# An antibody Fv against a DUF5678 domain

A tyrosine on one of the target's helices sits where two antibody loops meet, touched by side chains and hydrogen-bonded to the antibody backbone. The target is a DUF5678 domain-containing protein from Chloroflexota, possibly one domain of a longer chain. Every structure and binding effect described here comes from computation, not experiment.

Target sequence: MMMNRNLVLYEEFVKYLIEQPALAESIPNGATLVFLPEDDPELYAANLELIEQARHDHAQVAAIRVKELVPPTRSRLIEPRLEPLAT

Starting Fv: VH: QVQLVQSGAEVKKPGASVKVSCKASGYDFTGYNISWVRQAPGQGIEWMGWIITISDIANYAQKVQGRVTMTTDRSTSTAYMDLRSLRSDDTAVYYCARTPIPFKLAGETTDYDIVWGQGTTVTVSS VL: DVVMTQSPLSLPVTLGQPASISCRSSQSLQFGEGDNYLNWFQQRPGQSPRRLIYKASNRASGVPDRFSGSGSGTDFTLKISRVEAEDVGFYYCMQDRGLRSTFGGGTKVEIK

Here is the predicted structure of the unmutated complex.
Amino acid sequence: MMMNRNLVLYEEFVKYLIEQPALAESIPNGATLVFLPEDDPELYAANLELIEQARHDHAQVAAIRVKELVPPTRSRLIEPRLEPLAT
Amino acid sequence: QVQLVQSGAEVKKPGASVKVSCKASGYDFTGYNISWVRQAPGQGIEWMGWIITISDIANYAQKVQGRVTMTTDRSTSTAYMDLRSLRSDDTAVYYCARTPIPFKLAGETTDYDIVWGQGTTVTVSS
Amino acid sequence: DVVMTQSPLSLPVTLGQPASISCRSSQSLQFGEGDNYLNWFQQRPGQSPRRLIYKASNRASGVPDRFSGSGSGTDFTLKISRVEAEDVGFYYCMQDRGLRSTFGGGTKVEIK
Repeated sequence: MMMNRNLVLYEEFVKYLIEQPALAESIPNGATLVFLPEDDPELYAANLELIEQARHDHAQVAAIRVKELVPPTRSRLIEPRLEPLAT
Repeated sequence: QVQLVQSGAEVKKPGASVKVSCKASGYDFTGYNISWVRQAPGQGIEWMGWIITISDIANYAQKVQGRVTMTTDRSTSTAYMDLRSLRSDDTAVYYCARTPIPFKLAGETTDYDIVWGQGTTVTVSS
Repeated sequence: DVVMTQSPLSLPVTLGQPASISCRSSQSLQFGEGDNYLNWFQQRPGQSPRRLIYKASNRASGVPDRFSGSGSGTDFTLKISRVEAEDVGFYYCMQDRGLRSTFGGGTKVEIK
């Protein structure tokens, strides 16, 4: 359950970094990403515990604060038109 | 044992496409990236891109951006590199490699060793 | 993209003698005051590449200790303390600091 929500954030963040490579330069290769989503307090709290675990394991952690994950709710069709057909 | 086995040699005409496969075995396919490089005859190694195998998110070298698509089939642990609009200077040996994921989620374990496929020769000639 | 420049392009060597290969990057490969994201690869004739060094100075698994890497920022060196016959081939530096990697042009090592 929590892992699925973290995977969504991870995927969206990697897509963001591909489009914003300057931000990627601020994160060392091999870093463990931990997301802190302000719009998901349950996950936020759980992931704070993951930061502590990763630091205890001597992992290099990059904590990513996320204000909002925008839902993918829009149709991808542009101006669909009903074509008149002969009966 | 960790192994990457690539598809066989290809001969293509300019303007065609080629799709090279890279079948992985001996490890958890979704725990690593697959990276692709190429090497033209008598030339150095050129990085083409990588794909995150769990998500199919790919990042490409600028030189091939727009002509290349990297995909995976997780059910067969196979990565693919599709290069379109071939030109004679695309003649090269193409290699896949298992490479560490550049960014990890907490709890993931990644071996830093790189494992290479055997190479696939692609010849583009009229 | 980061440009990687190797020298020399060709390095004739005598068996048992040291060899040294230089690599320069157009941008710093160091993250803060920490690791340098520079790799060295070996490619023997007719074979796939093999990583020798990662993060500038760490030997990859199974790499003999006659190979060593050094350097920081934009200037890096691969050294072979005593060249053996099996060391013939091409050597490449590669940066992986960002999301896009780039290779140096290569150095051919051959026995005199």

Numbering runs sequentially along each chain. Antibody residues are marked heavy-chain or light-chain, and all others belong to the target.

The tyrosine is Tyr10. CDR-H2 lies along its helix, CDR-H3 pairs with the backbone from Gly30 to Leu33, and the light chain covers Ala24 to Asn29. Each round mutates the current lead, initially the starting Fv, and is compared with it.

## The helix face and the light-chain loops

Round 1. What does heavy-chain p.Ser55Asn + light-chain p.Phe31Ile do? The serine touches and hydrogen-bonds to Glu11, while the phenylalanine lies against Ser26, Ile27 and Pro28.

Result: The modelled interface is about as good as before, and the lead stays. The asparagine touches Glu11 without the hydrogen bond, and the isoleucine keeps Ser26 and Pro28 but misses Ile27. Neither lost contact seems essential.

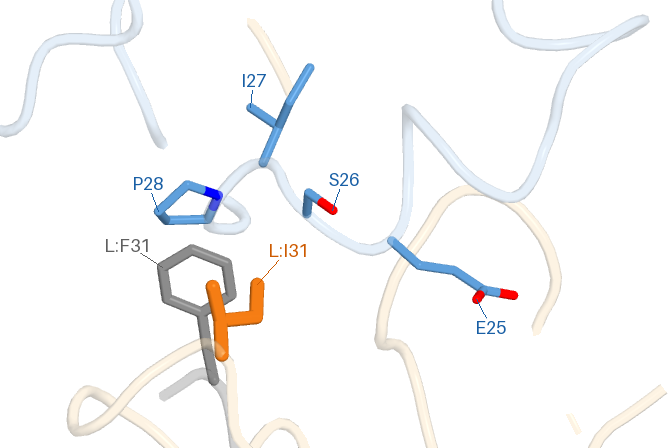
Light-chain p.Phe31Ile beside Ser26, Ile27 and Pro28, with the old side chain gray, the new one orange and target residues blue. Here and below, any dashes link polar atoms that lie close in one sampled model; the text goes by what most predictions agree on, which may be fewer bonds.

Round 2. How does light-chain p.Arg97Leu fare? The arginine rests on Glu25 and hydrogen-bonds to its backbone.

Result: Predicted binding hardly changes, so the mutation is set aside. Leucine still touches Glu25, suggesting that the positive charge and hydrogen bond add little.

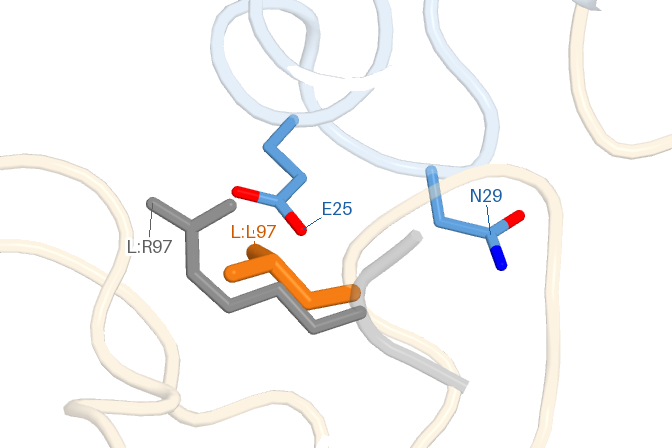
Light-chain p.Arg97Leu near Glu25 and Asn29.

Round 3. What follows from light-chain p.Leu99Arg? The leucine sits against a nonpolar patch formed by Leu17, Ile18 and Ala24.

Result: The mutation is predicted to impair binding severely and is dropped. No reliable bound arrangement emerges, so the new contacts are unknown. Arginine's broad, charged guanidinium group may be hard to accommodate here.

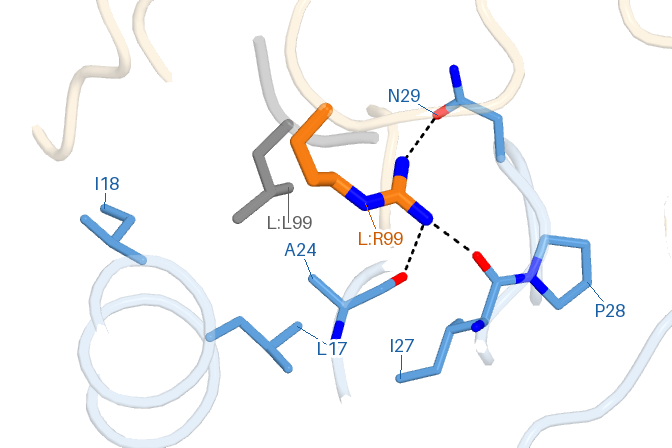
Light-chain p.Leu99Arg with Leu17, Ile18, Ala24 and Asn29.

Round 4. What happens with heavy-chain p.Asn59Phe + light-chain p.Tyr37Leu? The asparagine touches Ile18, and the tyrosine contacts Asn29 and hydrogen-bonds to its backbone.

Result: The modelled interface deteriorates sharply, and the pair is discarded. The antibody's placement is too uncertain to read contacts from. A large ring might crowd Ile18, or leucine might fit poorly beside Asn29, but the effects cannot be separated.

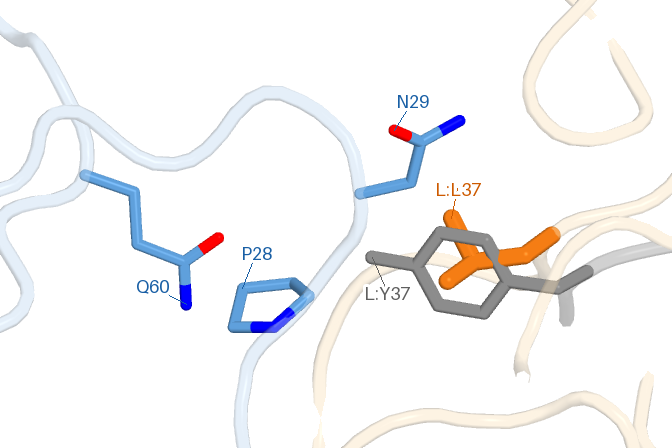
Light-chain p.Tyr37Leu near Pro28, Asn29 and Gln60.

Round 5. What is the effect of light-chain p.Phe31Tyr + p.Asp96Asn? The phenylalanine covers Ser26 to Pro28, and the aspartate's backbone hydrogen-bonds to Asn29.

Result: No clear change in binding is predicted, and the lead stands. Tyrosine keeps the ring's contacts and adds a hydrogen bond to the Ser26 backbone, perhaps only replacing one to water. The bond to Asn29 persists, as suits an interaction made through the main chain.

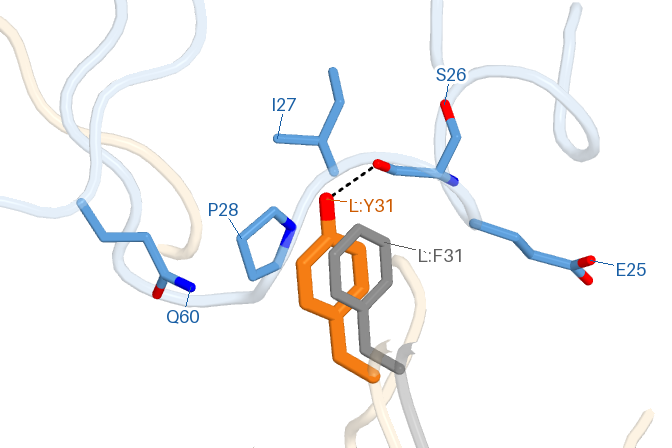
Light-chain p.Phe31Tyr beside Ser26, Ile27 and Pro28.

## CDR-H3 and the loops around it

Round 6. How does the complex respond to heavy-chain p.Phe103Gln? The ring nestles among Leu17, Ile27 and Leu33, while its backbone hydrogen-bonds to Tyr10.

Result: Glutamine is predicted to impair binding and is not kept. It retains the Tyr10 bond and touches Ile27 and Leu33, but not Leu17. New hydrogen bonds from heavy-chain Lys104 and Ala106 do not compensate. The likely cost is placing a polar amide among hydrophobic side chains.

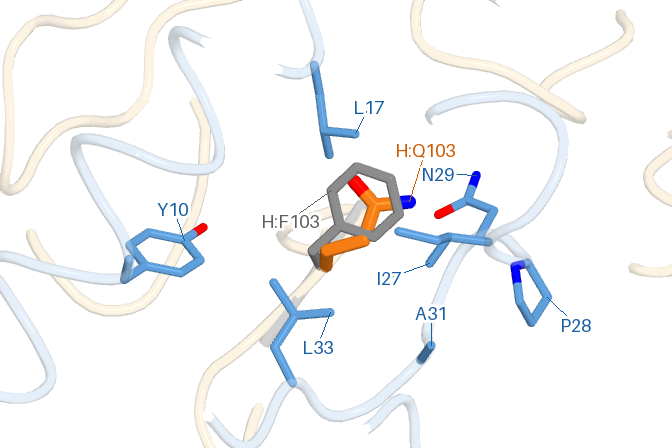
Heavy-chain p.Phe103Gln among Tyr10, Leu17, Ile27 and Leu33.

Round 7. What does light-chain p.Phe31Ala do? It removes the ring that lies over Ser26, Ile27 and Pro28.

Result: The modelled interface holds roughly level, leaving the lead in place. Alanine only grazes Glu25, so the ring's contacts appear to contribute little.

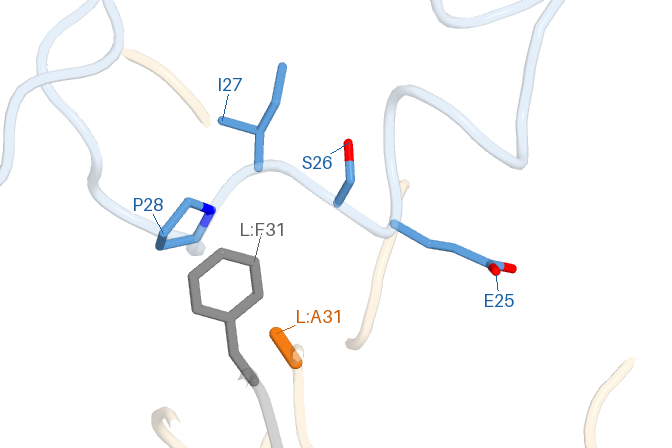
Light-chain p.Phe31Ala alongside Glu25 to Pro28.

Round 8. What comes of light-chain p.Tyr37Glu + p.Arg97Tyr? The original residues touch Asn29 and Glu25 respectively, each hydrogen-bonding to its partner's backbone.

Result: Predicted binding stays about the same, and neither mutation is retained. The glutamate merely brushes Pro28 and Asn29, while the new tyrosine rests on Glu25. CDR-H3 also adjusts: the backbone bond to Tyr10 passes from heavy-chain Phe103 to heavy-chain Pro102, which loses its bond to Gly30. The original light-chain hydrogen bonds seem dispensable.

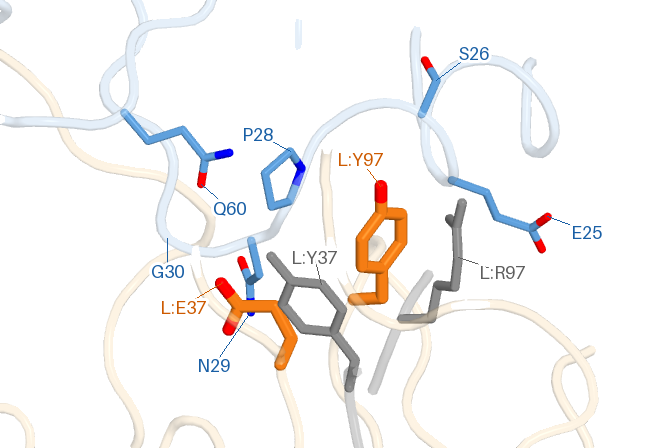
Light-chain p.Tyr37Glu + p.Arg97Tyr near Glu25, Pro28 and Asn29.

Round 9. How does heavy-chain p.Ala106Pro fare? The alanine touches Leu50, just beyond the stretch of CDR-H3 that pairs with the target backbone.

Result: The modelled interface improves, and this variant becomes the current lead. Proline keeps Leu50 and also reaches Thr32, although heavy-chain Leu105 loses touch with Phe35. The ring probably adds nonpolar contact and may stiffen the loop in a suitable shape.

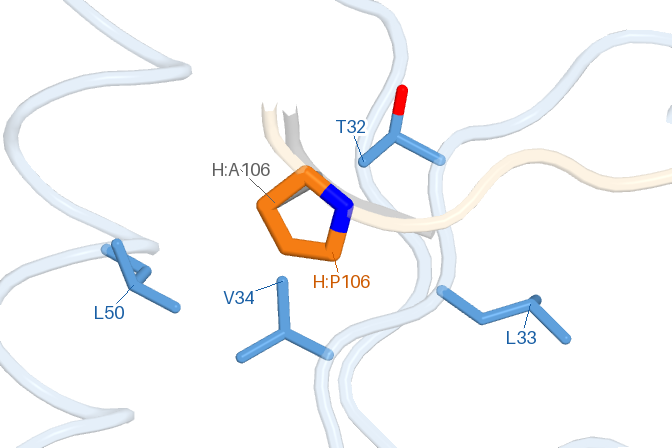
Heavy-chain p.Ala106Pro with Thr32, Leu33, Val34 and Leu50.

Round 10. What follows from heavy-chain p.Gly31Asn? This CDR-H1 glycine has no persistent contact with the target.

Result: The prediction for binding is essentially unchanged, and glycine stays. Asparagine makes no lasting contact either, presumably because it is too far away.

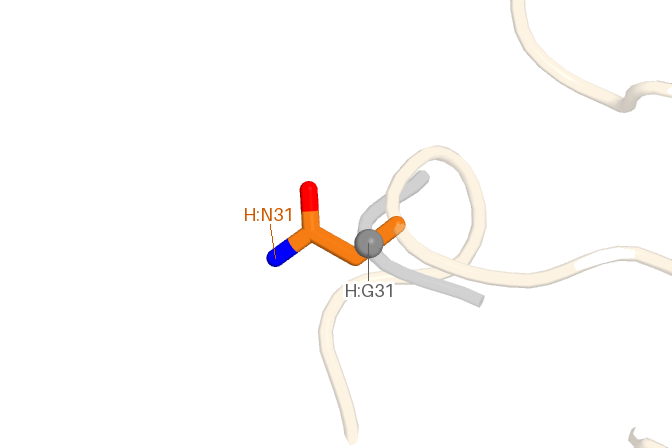
Heavy-chain p.Gly31Asn, with no target residue close enough to draw.

## The Asn29 loop and its neighbours

Round 11. What happens with light-chain p.Phe31Asn + p.Leu99Arg? The phenylalanine lies over Ser26 to Pro28, and the leucine meets Leu17, Ile18 and Ala24.

Result: A large deterioration in the modelled interface rules the pair out, and no dependable bound structure is found. Arginine is the likelier cause, since it did the same alone in round 3, whereas light-chain position 31 has tolerated several substitutions.

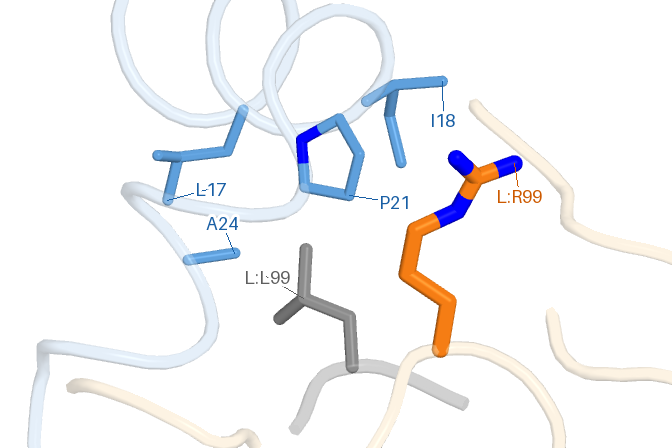
Light-chain p.Leu99Arg near Leu17, Ile18, Pro21 and Ala24.

Round 12. What is the effect of heavy-chain p.Pro102Ile + light-chain p.Tyr37Phe? The proline makes a main-chain hydrogen bond with Gly30. In the current lead, the tyrosine touches Pro28 and Asn29 without its earlier hydrogen bond.

Result: The pair is predicted to improve binding greatly, and both mutations join the lead. The new residues keep the same contacts, and heavy-chain Phe103 now also presses against Tyr10. Replacing proline may let CDR-H3 settle better, and removing an unpaired hydroxyl may ease burial. The contacts do little to explain so large a gain, and neither mutation can be credited alone.

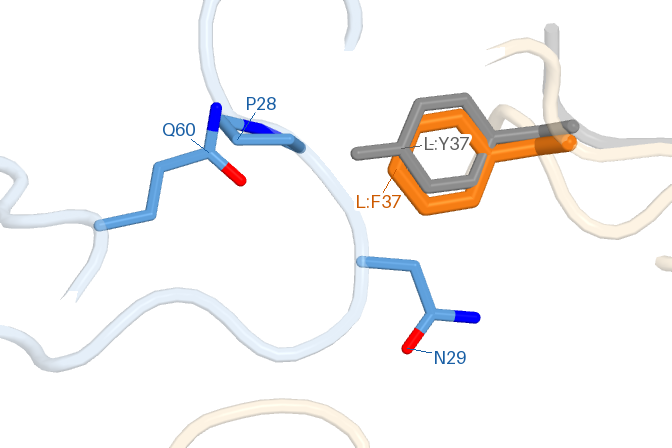
Light-chain p.Tyr37Phe beside Pro28, Asn29 and Gln60.

Round 13. What does light-chain p.Phe31Leu + p.Leu99Lys do? Again the phenylalanine covers Ser26 to Pro28, and the original leucine sits on Leu17, Ile18 and Ala24.

Result: The modelled interface neither improves nor deteriorates appreciably, so the lead is unchanged. The new leucine touches only Pro28. Lysine leaves Leu17 and Ile18 and hydrogen-bonds to Asn29 and the backbone of Ala24 and Ile27, while its own backbone bonds to Glu25. A slender amine may find polar partners that arginine cannot, though the surrounding design also differs from the arginine rounds.

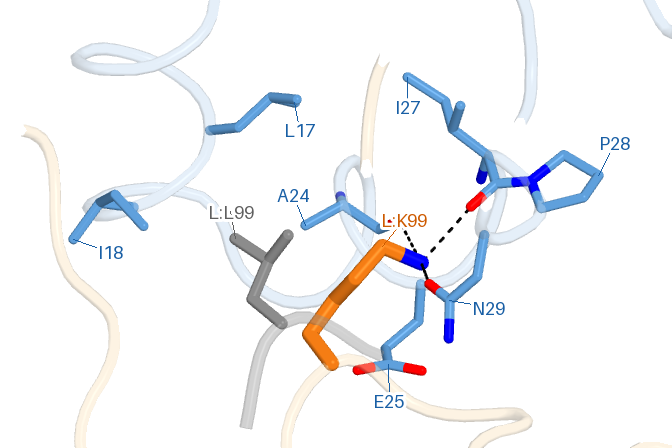
Light-chain p.Leu99Lys with Leu17, Ile18, Ala24, Ile27 and Asn29.

## CDR-H3 between the helix and the strand

Round 14. How does the complex respond to heavy-chain p.Glu108Trp? The glutamate, in CDR-H3, makes no sustained contact with the target.

Result: Tryptophan is predicted to improve binding and is carried into the lead. It lies against Leu7 and Tyr10, probably covering hydrophobic helix surface that glutamate left open. Heavy-chain Ile57 gains contact with Val14 and heavy-chain Leu105 regains Phe35, while heavy-chain Ser55 loses its hydrogen bond to Glu11.

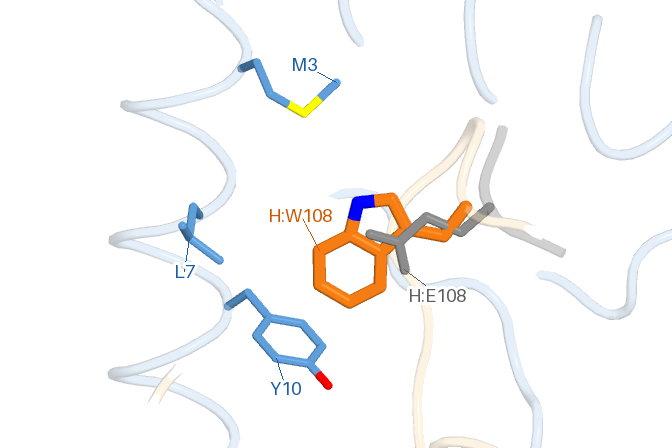
Heavy-chain p.Glu108Trp near Met3, Leu7 and Tyr10.

Round 15. What comes of heavy-chain p.Ile102Asp? The isoleucine engages the target through its main-chain hydrogen bond with Gly30.

Result: The modelled interface deteriorates markedly, and isoleucine stays. Aspartate keeps the Gly30 bond and even touches and hydrogen-bonds to Asn29. Stripping water from a carboxylate probably costs more than that bond repays.

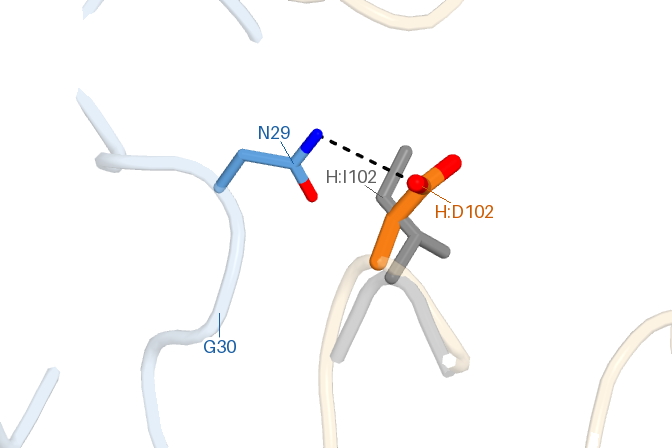
Heavy-chain p.Ile102Asp beside Asn29 and Gly30.

Round 16. What happens with heavy-chain p.Ile102Val + p.Phe103Met? The isoleucine pairs with Gly30, and the phenylalanine contacts Tyr10, Leu17, Ile27 and Leu33.

Result: Predicted binding is much the same, and the pair is not adopted. Valine keeps the Gly30 bond and touches Asn29. Methionine keeps the ring's partners except Leu17. Glutamine also missed Leu17, which suggests that polarity mattered more than reach in round 6.

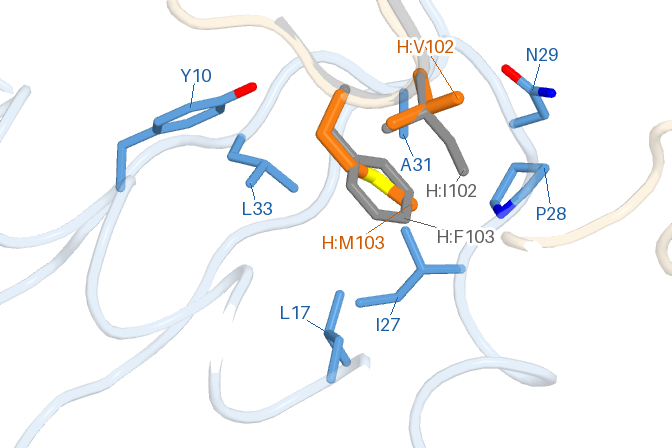
Heavy-chain p.Ile102Val + p.Phe103Met among Tyr10, Leu17, Ile27, Asn29 and Leu33.

## The whole interface

The best design is the lead from round 14, carrying heavy-chain p.Pro102Ile + p.Ala106Pro + p.Glu108Trp and light-chain p.Tyr37Phe. Its interface is modelled with confidence, and it is predicted to bind far better than the starting Fv.

Final Fv: VH: QVQLVQSGAEVKKPGASVKVSCKASGYDFTGYNISWVRQAPGQGIEWMGWIITISDIANYAQKVQGRVTMTTDRSTSTAYMDLRSLRSDDTAVYYCARTPIIFKLPGWTTDYDIVWGQGTTVTVSS VL: DVVMTQSPLSLPVTLGQPASISCRSSQSLQFGEGDNFLNWFQQRPGQSPRRLIYKASNRASGVPDRFSGSGSGTDFTLKISRVEAEDVGFYYCMQDRGLRSTFGGGTKVEIK

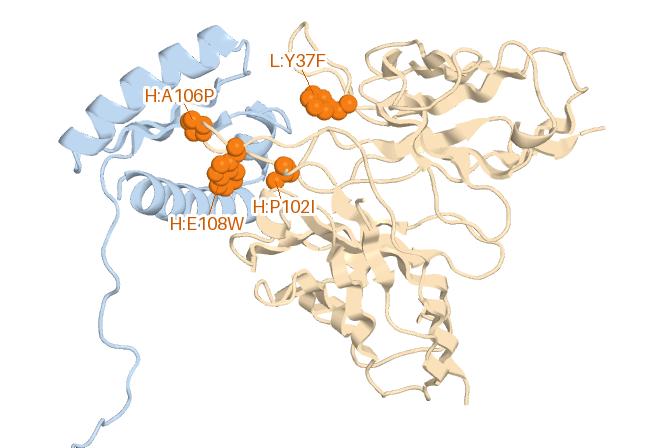
The final complex, with the target pale blue, the antibody pale orange and side chains that differ from the start shown as orange spheres.

The predictions favor a CDR-H3 that pairs with the backbone of Gly30, Ala31 and Leu33 and presents nonpolar side chains. In the heavy chain, that means isoleucine or perhaps valine at 102, and phenylalanine or perhaps methionine at 103 to meet Tyr10, Ile27 and Leu33. Proline at 106 suits Thr32 and Leu50, and tryptophan at 108 covers Leu7 and Tyr10. The CDR-H2 isoleucines also rest on the helix, but their importance is untested.

In the light chain, the models favor phenylalanine at 37, with the caveat that it arrived together with heavy-chain Ile102. Leucine at 99 suits Leu17, Ile18 and Ala24, though lysine is tolerated in one combination. Positions 31 and 97 accept varied side chains with no predicted gain.

The computed outcomes argue against arginine at light-chain 99, aspartate at heavy-chain 102, glutamine at heavy-chain 103, and heavy-chain Phe59 combined with light-chain Leu37. Overall, they favor well-fitted nonpolar contact around CDR-H3 over additional side-chain hydrogen bonds.